# Antibody Fv substitutions against TrpR YerC/YecD

Target, bacterial TrpR YerC/YecD: MFEPKIRNEQTDLLMEAMQKLQSAEDAYRFFEDICTIAEVKSMAQRIEVARLLRAGVTYQEIAKETGASSATISRVNRALLYGADGYRRVLDALESTEE

Starting Fv, with heavy (HC) and light (LC) chains each numbered sequentially: VH: QVQLVQSGAEVKKPGASVKVSCKGSGYDFSRGVIHWVRQAPGQRLEWIGEIEPSDGKTKYNQKFKGRVTLTVDISASTAYMELSSLRSEDTAVYYCARGKPQDPRILEIWGQGTLVTVSS VL: DVVMTQSPLSLPVTPGEPASISCRSSQSLLSRTGIIRLNWYLQKPGQSPQLLIYGASNRASGVPDRFSGSGSGTDFTLKISRVEAEDVGVYYCMQSLKSPYTFGQGTKVEIK

The two are predicted to dock like this:
Amino acid sequence: MFEPKIRNEQTDLLMEAMQKLQSAEDAYRFFEDICTIAEVKSMAQRIEVARLLRAGVTYQEIAKETGASSATISRVNRALLYGADGYRRVLDALESTEE
Amino acid sequence: QVQLVQSGAEVKKPGASVKVSCKGSGYDFSRGVIHWVRQAPGQRLEWIGEIEPSDGKTKYNQKFKGRVTLTVDISASTAYMELSSLRSEDTAVYYCARGKPQDPRILEIWGQGTLVTVSS
Amino acid sequence: DVVMTQSPLSLPVTPGEPASISCRSSQSLLSRTGIIRLNWYLQKPGQSPQLLIYGASNRASGVPDRFSGSGSGTDFTLKISRVEAEDVGVYYCMQSLKSPYTFGQGTKVEIK
């Protein structure tokens, strides 16, 4: 069983809201309302870093392509290796969508 | 020390079932997809299916769907493969393998194999 | 199913000489997330398979640098720069892009 470390009443509401997003348009509308542009860009950078790490791209090349700091790349790598499987599960789902 | 240790060899008659166990140690068993692969004598490796230990979600090679059941017992750090309605062509060595935690489609750690012999 | 075809199926080699194994897939193995879903395994006599290469070209942990992989799309190559006695066994390519995941026929490498 997965036990979230970040769980509380407010984060439960957020996760329930996320489950109501049924399209890319719904997701864009919600994220544009709750996030700054910088927050969205940071999250987009992190998932791109995760994708490139799985593809075997070096830290140096990832920093060059994404603009991410070495600290950010290292943090994302630790999440891939030792985290909650969030990056892995999402990236696997994206890979399987074409079938 | 990441290891997968499988149960011992089995001899079965046609029509019976077999259940092979695969015990993981040296890592968090809830992380890492467990794959099952078999190899009949003189044949290539053949993927049977996979199971996600954290939620029990499975994918099966359609060739075996209906005859194979994959399960896990997280508390025992053990995965199981049960194959029913055995035929002589099911005689093979059955392997479990763990996918990399970051990318489960890469079968990194393999068990020692379990010979299942089906003969009348 | 994605068909994986290896060449040659038997490869006798002289110790110290290079070896090259070809693997061809019936369709591109490039995933939507940019990963080439081609892995190489070695099965030594009497042993279970062991991972050598993943993502077409990435060496697995503990694999000597005399092993290298290359290729993209549908054509892939495993090279051993100098074959040692411990390298004998059957080499398999595997695709993990589409279910069911499938293996090549195997290439038996042996000392002549």

All structures and binding outcomes here were predicted from modeled interfaces, and none was measured.

## HC Pro101Met and LC Lys98Gln

HC Pro101 in CDR-H3 grazed target Leu80, Leu81, Asp85 and Arg88, while LC Lys98 in CDR-L3 rested against target Glu99. The substitutions enhanced predicted affinity, and this design became the parent sequence for further changes.

HC Met101 made only light contact and LC Gln98 had no stable partner, although LC Thr33 gained packing against target Leu94. The contacts did not clearly explain the improvement.

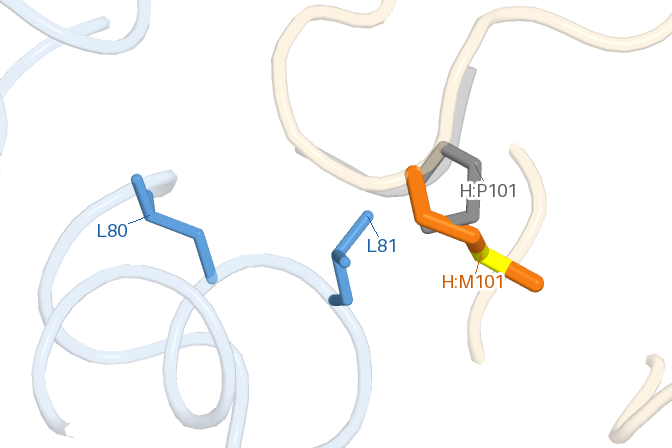
HC Pro101Met, with the old side chain gray, the new one orange, and target Leu80 and Leu81 blue. Throughout, dashed lines are the polar contacts of just the one model drawn; the text counts only contacts that most of the models share.

## LC Arg32Gly and LC Ser99Trp

LC Arg32 in CDR-L1 brushed target Leu94 through Thr97, and LC Ser99 in CDR-L3 brushed target Glu98. Modeled binding moved neither up nor down appreciably, so the parent sequence stayed.

Neither new residue held a contact, suggesting that both positions were peripheral.

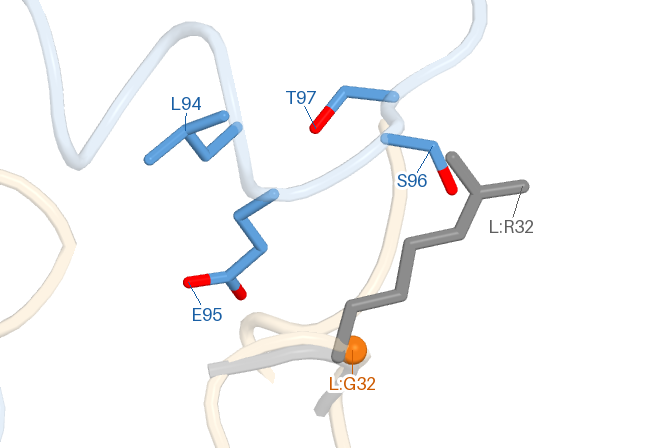
LC Arg32Gly beside target Leu94 through Thr97.

## HC Met101Gln and HC Gln102Lys

In CDR-H3, HC Met101 lightly touched target Leu80, Leu81 and Arg88, and HC Gln102 leaned on Leu80. The pair amounted to a neutral change in predicted binding and was not kept.

HC Gln101 hydrogen-bonded to target Asp85 and packed against Leu81; HC Lys102 hydrogen-bonded to target Asn77 and lay across both leucines. HC Arg31 lost its packing against target Asp85, which may have offset these additions.

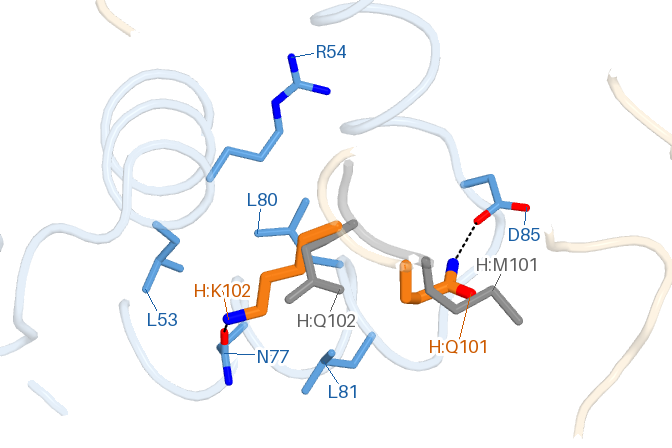
HC Met101Gln and Gln102Lys near target Asn77, Leu80, Leu81 and Asp85.

## HC Glu52Lys and HC Ser54Lys

In CDR-H2, HC Glu52 formed a salt bridge with target Arg88, and HC Ser54 just reached target Arg89. The design was a predicted setback and was dropped.

HC Lys52 only grazed target Asp92, and HC Lys54 found no partner. The Arg88 bridge disappeared, as did the one between HC Arg31 and target Asp85. Added positive charge probably suited a loop facing arginines poorly.

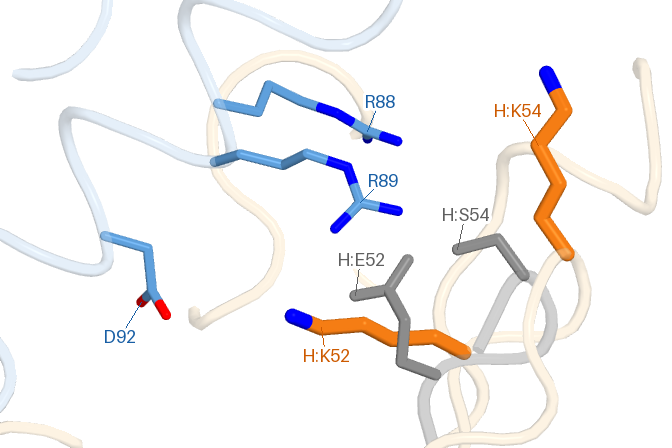
HC Glu52Lys and Ser54Lys near target Arg88, Arg89 and Asp92.

## HC Gln102Lys and HC Arg105Val

HC Gln102 lay against target Leu80, while HC Arg105, also in CDR-H3, packed against and salt-bridged target Glu95. Carrying both substitutions, the binder was improved in predicted binding and became the parent sequence.

HC Lys102 again reached target Asn77, Leu80 and Leu81, a patch suited to lysine's polar tip and hydrocarbon stem. HC Val105 made no lasting contact, and LC Ser31 gained a hydrogen bond to target Glu95. Since HC Lys102 had also appeared in a neutral design, its companion substitution apparently mattered.

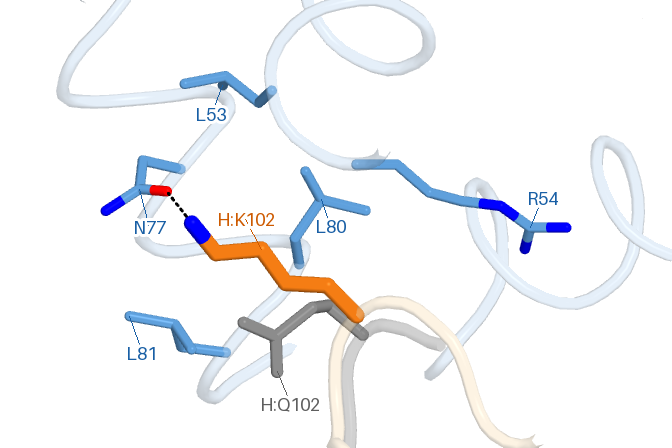
HC Gln102Lys with target Asn77, Leu80 and Leu81.

## HC Pro53Thr and LC Arg37Lys

HC Pro53 in CDR-H2 had no stable target contact. LC Arg37 in CDR-L1 salt-bridged target Glu95 but sat near the similarly charged target Arg54. The substitutions enhanced computed affinity and joined the parent sequence.

LC Lys37 kept both charge relationships, and HC Thr53 still had no partner. HC Lys102 gained packing and a backbone hydrogen bond with target Arg54, while LC Ser31 lost its hydrogen bond to target Glu95. The smaller LC Lys37 may have eased crowding around Arg54, but neither substitution was tested alone.

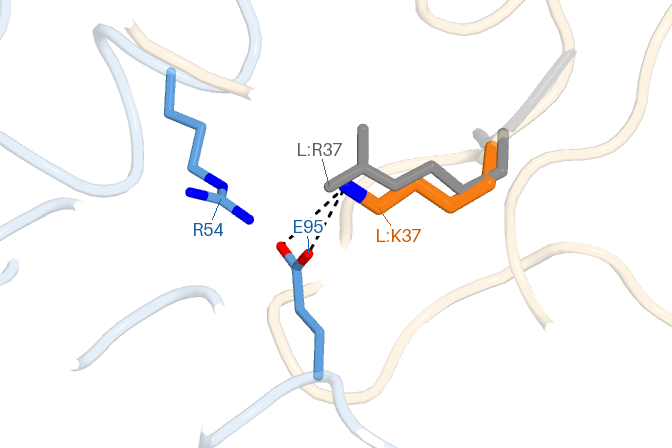
LC Arg37Lys with target Arg54 and Glu95.

## HC Asp103Asn and LC Arg32Tyr

HC Asp103 in CDR-H3 packed against and salt-bridged target Arg54, close to the acidic target Asp92 and Glu95. LC Arg32 skimmed target Leu94. Per the model, binding moved sharply downward, and the parent sequence stood.

The complex could not be modeled reliably. Asparagine keeps aspartate's shape without its charge, so losing the salt bridge was a plausible cause, though the tyrosine may have contributed.

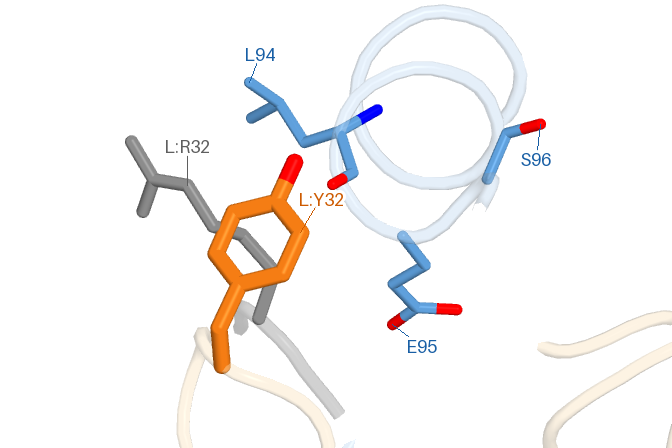
LC Arg32Tyr overlaid on the parent pose near target Leu94, Glu95 and Ser96.

## HC Arg31Tyr and HC Val33Asp

HC Arg31 in CDR-H1 hydrogen-bonded to the target backbone at Leu80, Leu81 and Gly83, lay against Tyr82 and salt-bridged Asp85. Nearby HC Val33 grazed target Arg88. The design represented a large downgrade in predicted binding and was discarded.

No dependable binding mode emerged. Arginine can donate hydrogen bonds to several carbonyls exposed at a helix end, an arrangement tyrosine probably could not reproduce.

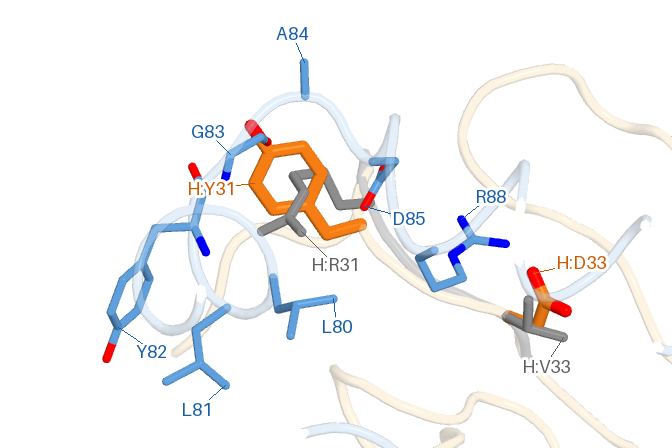
HC Arg31Tyr and Val33Asp overlaid on the parent pose near target Leu80 through Asp85 and Arg88.

## HC Arg31Ser and LC Ser31Pro

HC Arg31 held the target's helix end and Asp85, while LC Ser31 in CDR-L1 rested on target Glu95. The pair was predicted to be a severe setback and was not adopted.

The binder's placement was uncertain. Serine was probably too short to replace arginine, and proline may have distorted CDR-L1.

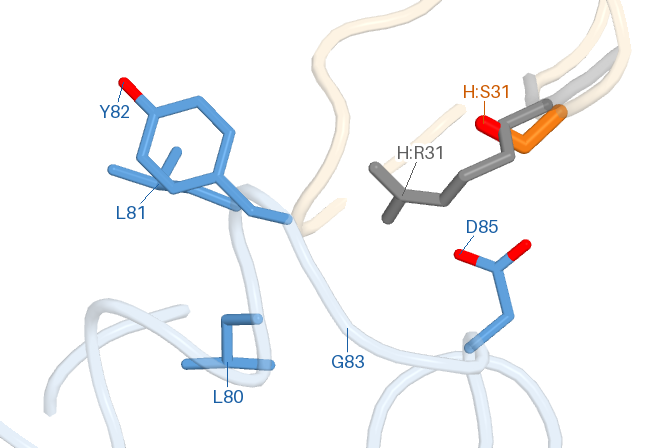
HC Arg31Ser overlaid on the parent pose near target Tyr82, Gly83 and Asp85.

## HC Arg31Thr and HC Asp103Trp

HC Arg31 and HC Asp103 formed salt bridges with target Asp85 and Arg54, respectively. With these substitutions, the binder was greatly impaired in modeled binding, leaving the parent sequence in place.

No trustworthy structure resulted, perhaps because both charge pairs were removed together.

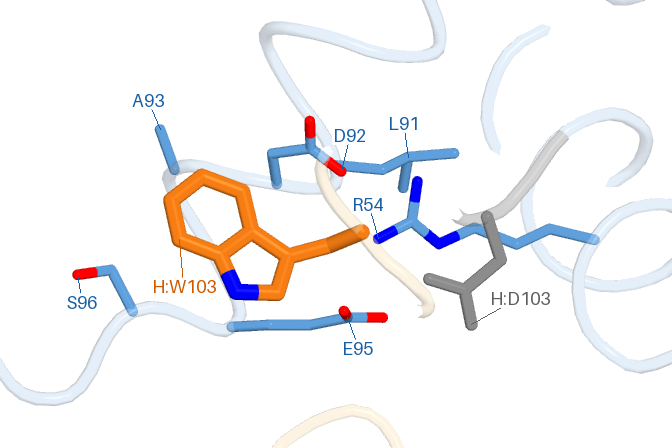
HC Asp103Trp overlaid on the parent pose near target Arg54, Asp92 and Glu95.

## HC Pro104Gly and LC Ile35Phe

HC Pro104 in CDR-H3 sat against target Arg88 and Asp92, and LC Ile35 in CDR-L1 against target Arg54 and Ala55. The substitutions greatly reduced predicted affinity and were dropped.

HC Gly104 only skimmed the proline's partners, while LC Phe35 kept target Ala55 but exchanged Arg54 for Arg51. New CDR-H1 contacts with target Gly83 and Asp85 did not compensate. A looser CDR-H3 or an ill-fitting aromatic ring could have been responsible.

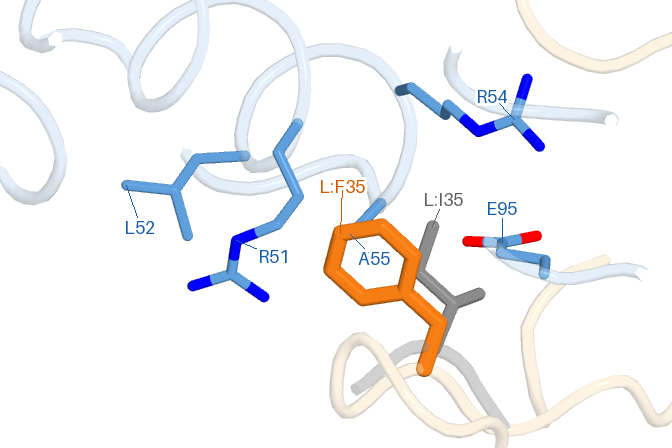
LC Ile35Phe with target Arg51, Arg54 and Ala55.

## HC Arg31Lys and LC Lys37Arg

HC Arg31 engaged target Leu80 through Gly83 and Asp85, and LC Lys37 paired with target Glu95 near Arg54. Computed binding fell far below that of the parent sequence, which was retained.

HC Lys31 kept target Gly83 and Asp85 but lost Leu80, Leu81 and Tyr82, suggesting that charge alone was insufficient. LC Arg37 kept its salt bridge, but CDR-H3 lost some packing against target Arg54 and Asp92, so either substitution could have contributed.

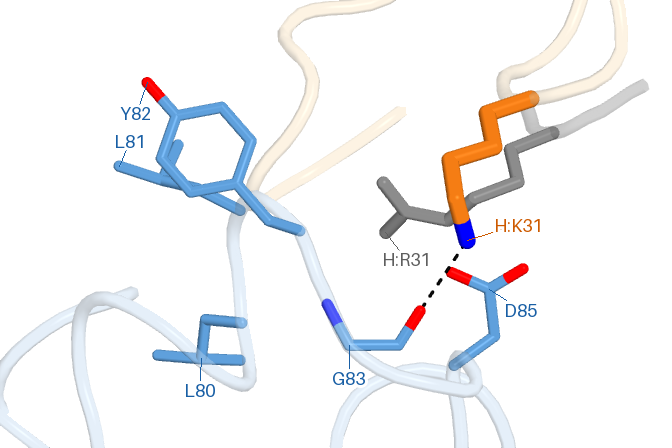
HC Arg31Lys with target Leu80 through Gly83 and Asp85.

## HC Asp103Gly and LC Tyr54Trp

HC Asp103 paired with target Arg54, and the framework residue LC Tyr54 just reached target Gly56. The design counted as a major downgrade in expected binding and was set aside.

Its contacts could not be assigned with confidence. Glycine offers no acid for Arg54 and may have loosened the loop; the tryptophan's share was unknown.

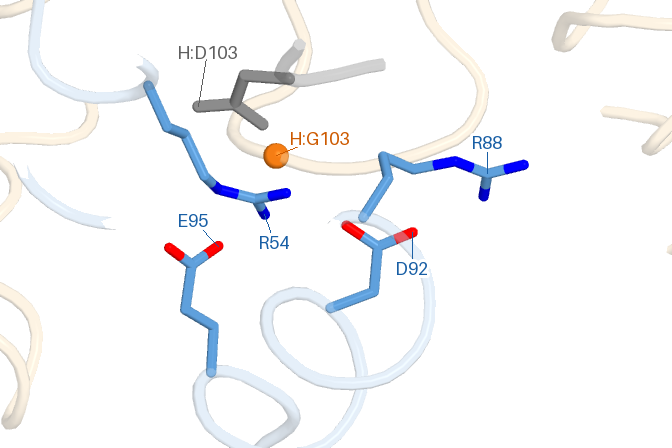
HC Asp103Gly overlaid on the parent pose near target Arg54, Asp92 and Glu95.

## HC Ser54Pro and LC Thr33Asn

HC Ser54 brushed target Arg89. LC Thr33 in CDR-L1 packed against target Arg51 and Glu95, hydrogen-bonding to both, with its backbone serving Arg51. The pair was a large predicted setback and was not kept.

The model gave no reliable arrangement. Asparagine may have fitted less well than the branched threonine, or proline may have strained CDR-H2.

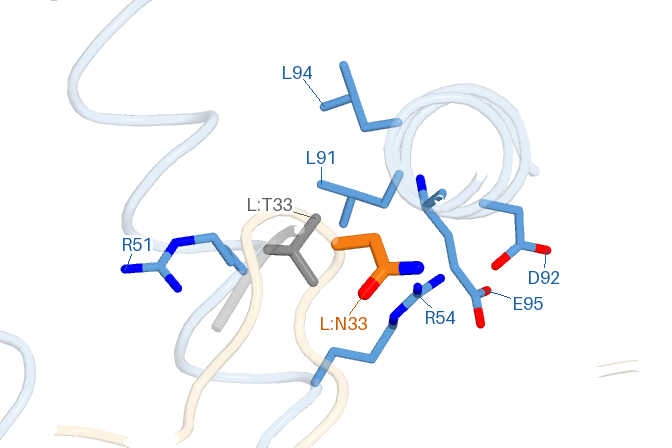
LC Thr33Asn with target Arg51, Leu94 and Glu95.

## HC Arg31Phe and HC Asp55Glu

HC Arg31 capped the target helix ending at Tyr82, and HC Asp55 in CDR-H2 salt-bridged target Arg89. Bearing both substitutions, the binder was severely impaired in predicted binding, so the parent sequence remained.

The binding geometry was unresolved. Glutamate preserved the negative charge, making phenylalanine, with neither charge nor side-chain hydrogen-bond donors, the likelier cause.

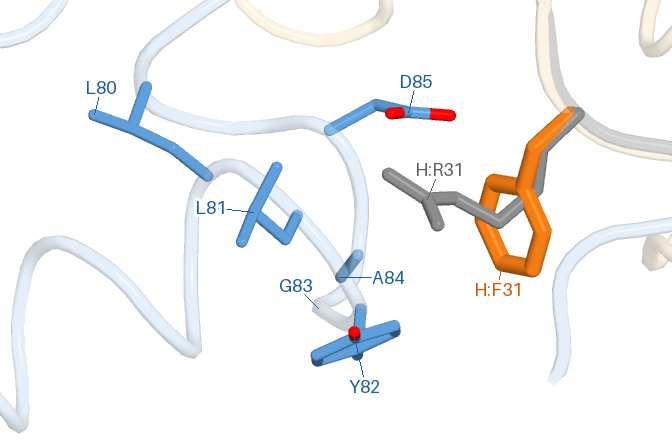
HC Arg31Phe overlaid on the parent pose near target Leu80 through Asp85.

## HC Arg31Tyr and LC Gln98Tyr

HC Arg31 bonded to the target backbone and Asp85, while LC Gln98 grazed target Thr97. The substitutions reduced modeled affinity and were not carried forward.

HC Tyr31 only brushed target Gly83 and Asp85. LC Tyr98 and LC Leu97 both settled against target Thr97, but this peripheral packing apparently could not replace the arginine's network.

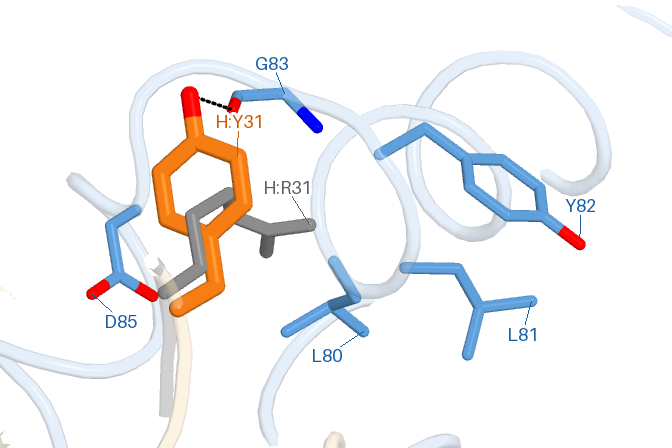
HC Arg31Tyr with target Tyr82, Gly83 and Asp85.

## LC Lys37Arg and LC Asn58Ile

LC Lys37 salt-bridged target Glu95, and LC Asn58 in CDR-L2 hydrogen-bonded to the backbone of target Ala55. Per the model, binding moved downward, and the parent sequence held.

LC Ile58 lost that hydrogen bond and merely skimmed target Ala55 and Gly56. LC Arg37 kept the bridge, but HC Lys102 lost its hold on target Arg54. Both returns to arginine coincided with lost packing there, consistent with crowding.

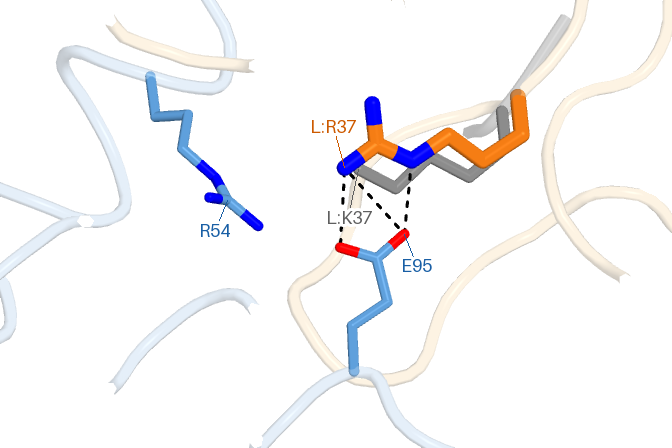
LC Lys37Arg with target Arg54 and Glu95.

## HC Arg31Pro and HC Pro104Ala

HC Arg31 gripped the target's helix end, and HC Pro104 lay against target Arg88 and Asp92. The design was a steep downgrade in predicted binding and was dropped.

The binder could not be placed confidently. The arginine's bonds were no longer possible, and adding one proline while removing another may have reshaped both loops.

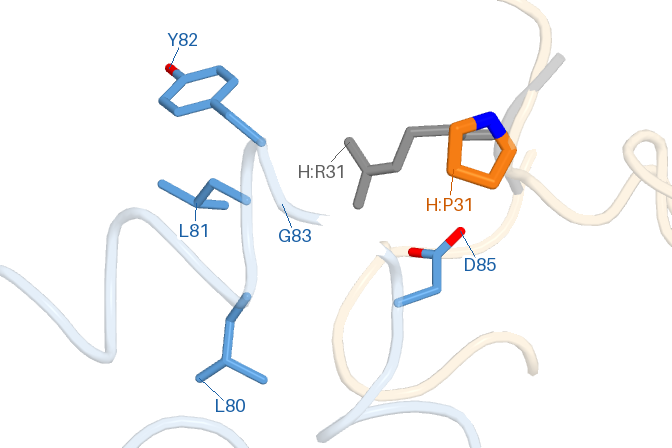
HC Arg31Pro overlaid on the parent pose near target Leu80 through Gly83 and Asp85.

## The resulting sequence and what the predictions favored

The best design carried HC Pro53Thr, Pro101Met, Gln102Lys and Arg105Val with LC Arg37Lys and Lys98Gln. It was predicted to bind far better than the starting Fv, through a confidently modeled interface.

Final sequence: VH: QVQLVQSGAEVKKPGASVKVSCKGSGYDFSRGVIHWVRQAPGQRLEWIGEIETSDGKTKYNQKFKGRVTLTVDISASTAYMELSSLRSEDTAVYYCARGKMKDPVILEIWGQGTLVTVSS VL: DVVMTQSPLSLPVTPGEPASISCRSSQSLLSRTGIIKLNWYLQKPGQSPQLLIYGASNRASGVPDRFSGSGSGTDFTLKISRVEAEDVGVYYCMQSLQSPYTFGQGTKVEIK

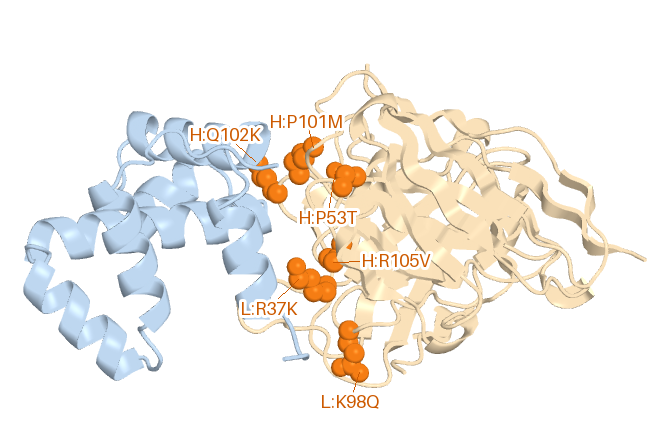
The final complex, with the target pale blue, the binder pale orange and the substituted side chains as orange spheres.

The predictions favored arginine at HC 31 to cap the target helix and pair with Asp85, and aspartate at HC 103 to meet target Arg54. Every design replacing either fared worse, although substitutions always came in pairs and individual roles remained inferences. Acids at HC 52 and 55 complemented target Arg88 and Arg89. Lysine at HC 102 spanned target Leu80 and Leu81 and reached Asn77, while lysine at LC 37 paired with target Glu95.

Around these charges, the models preferred compact packing from HC Pro104 and LC Ile35, and hydrogen bonds from LC Thr33 and LC Asn58. They argued against adding positive charge to CDR-H2, neutralizing HC 103, or replacing HC Arg31, even with lysine.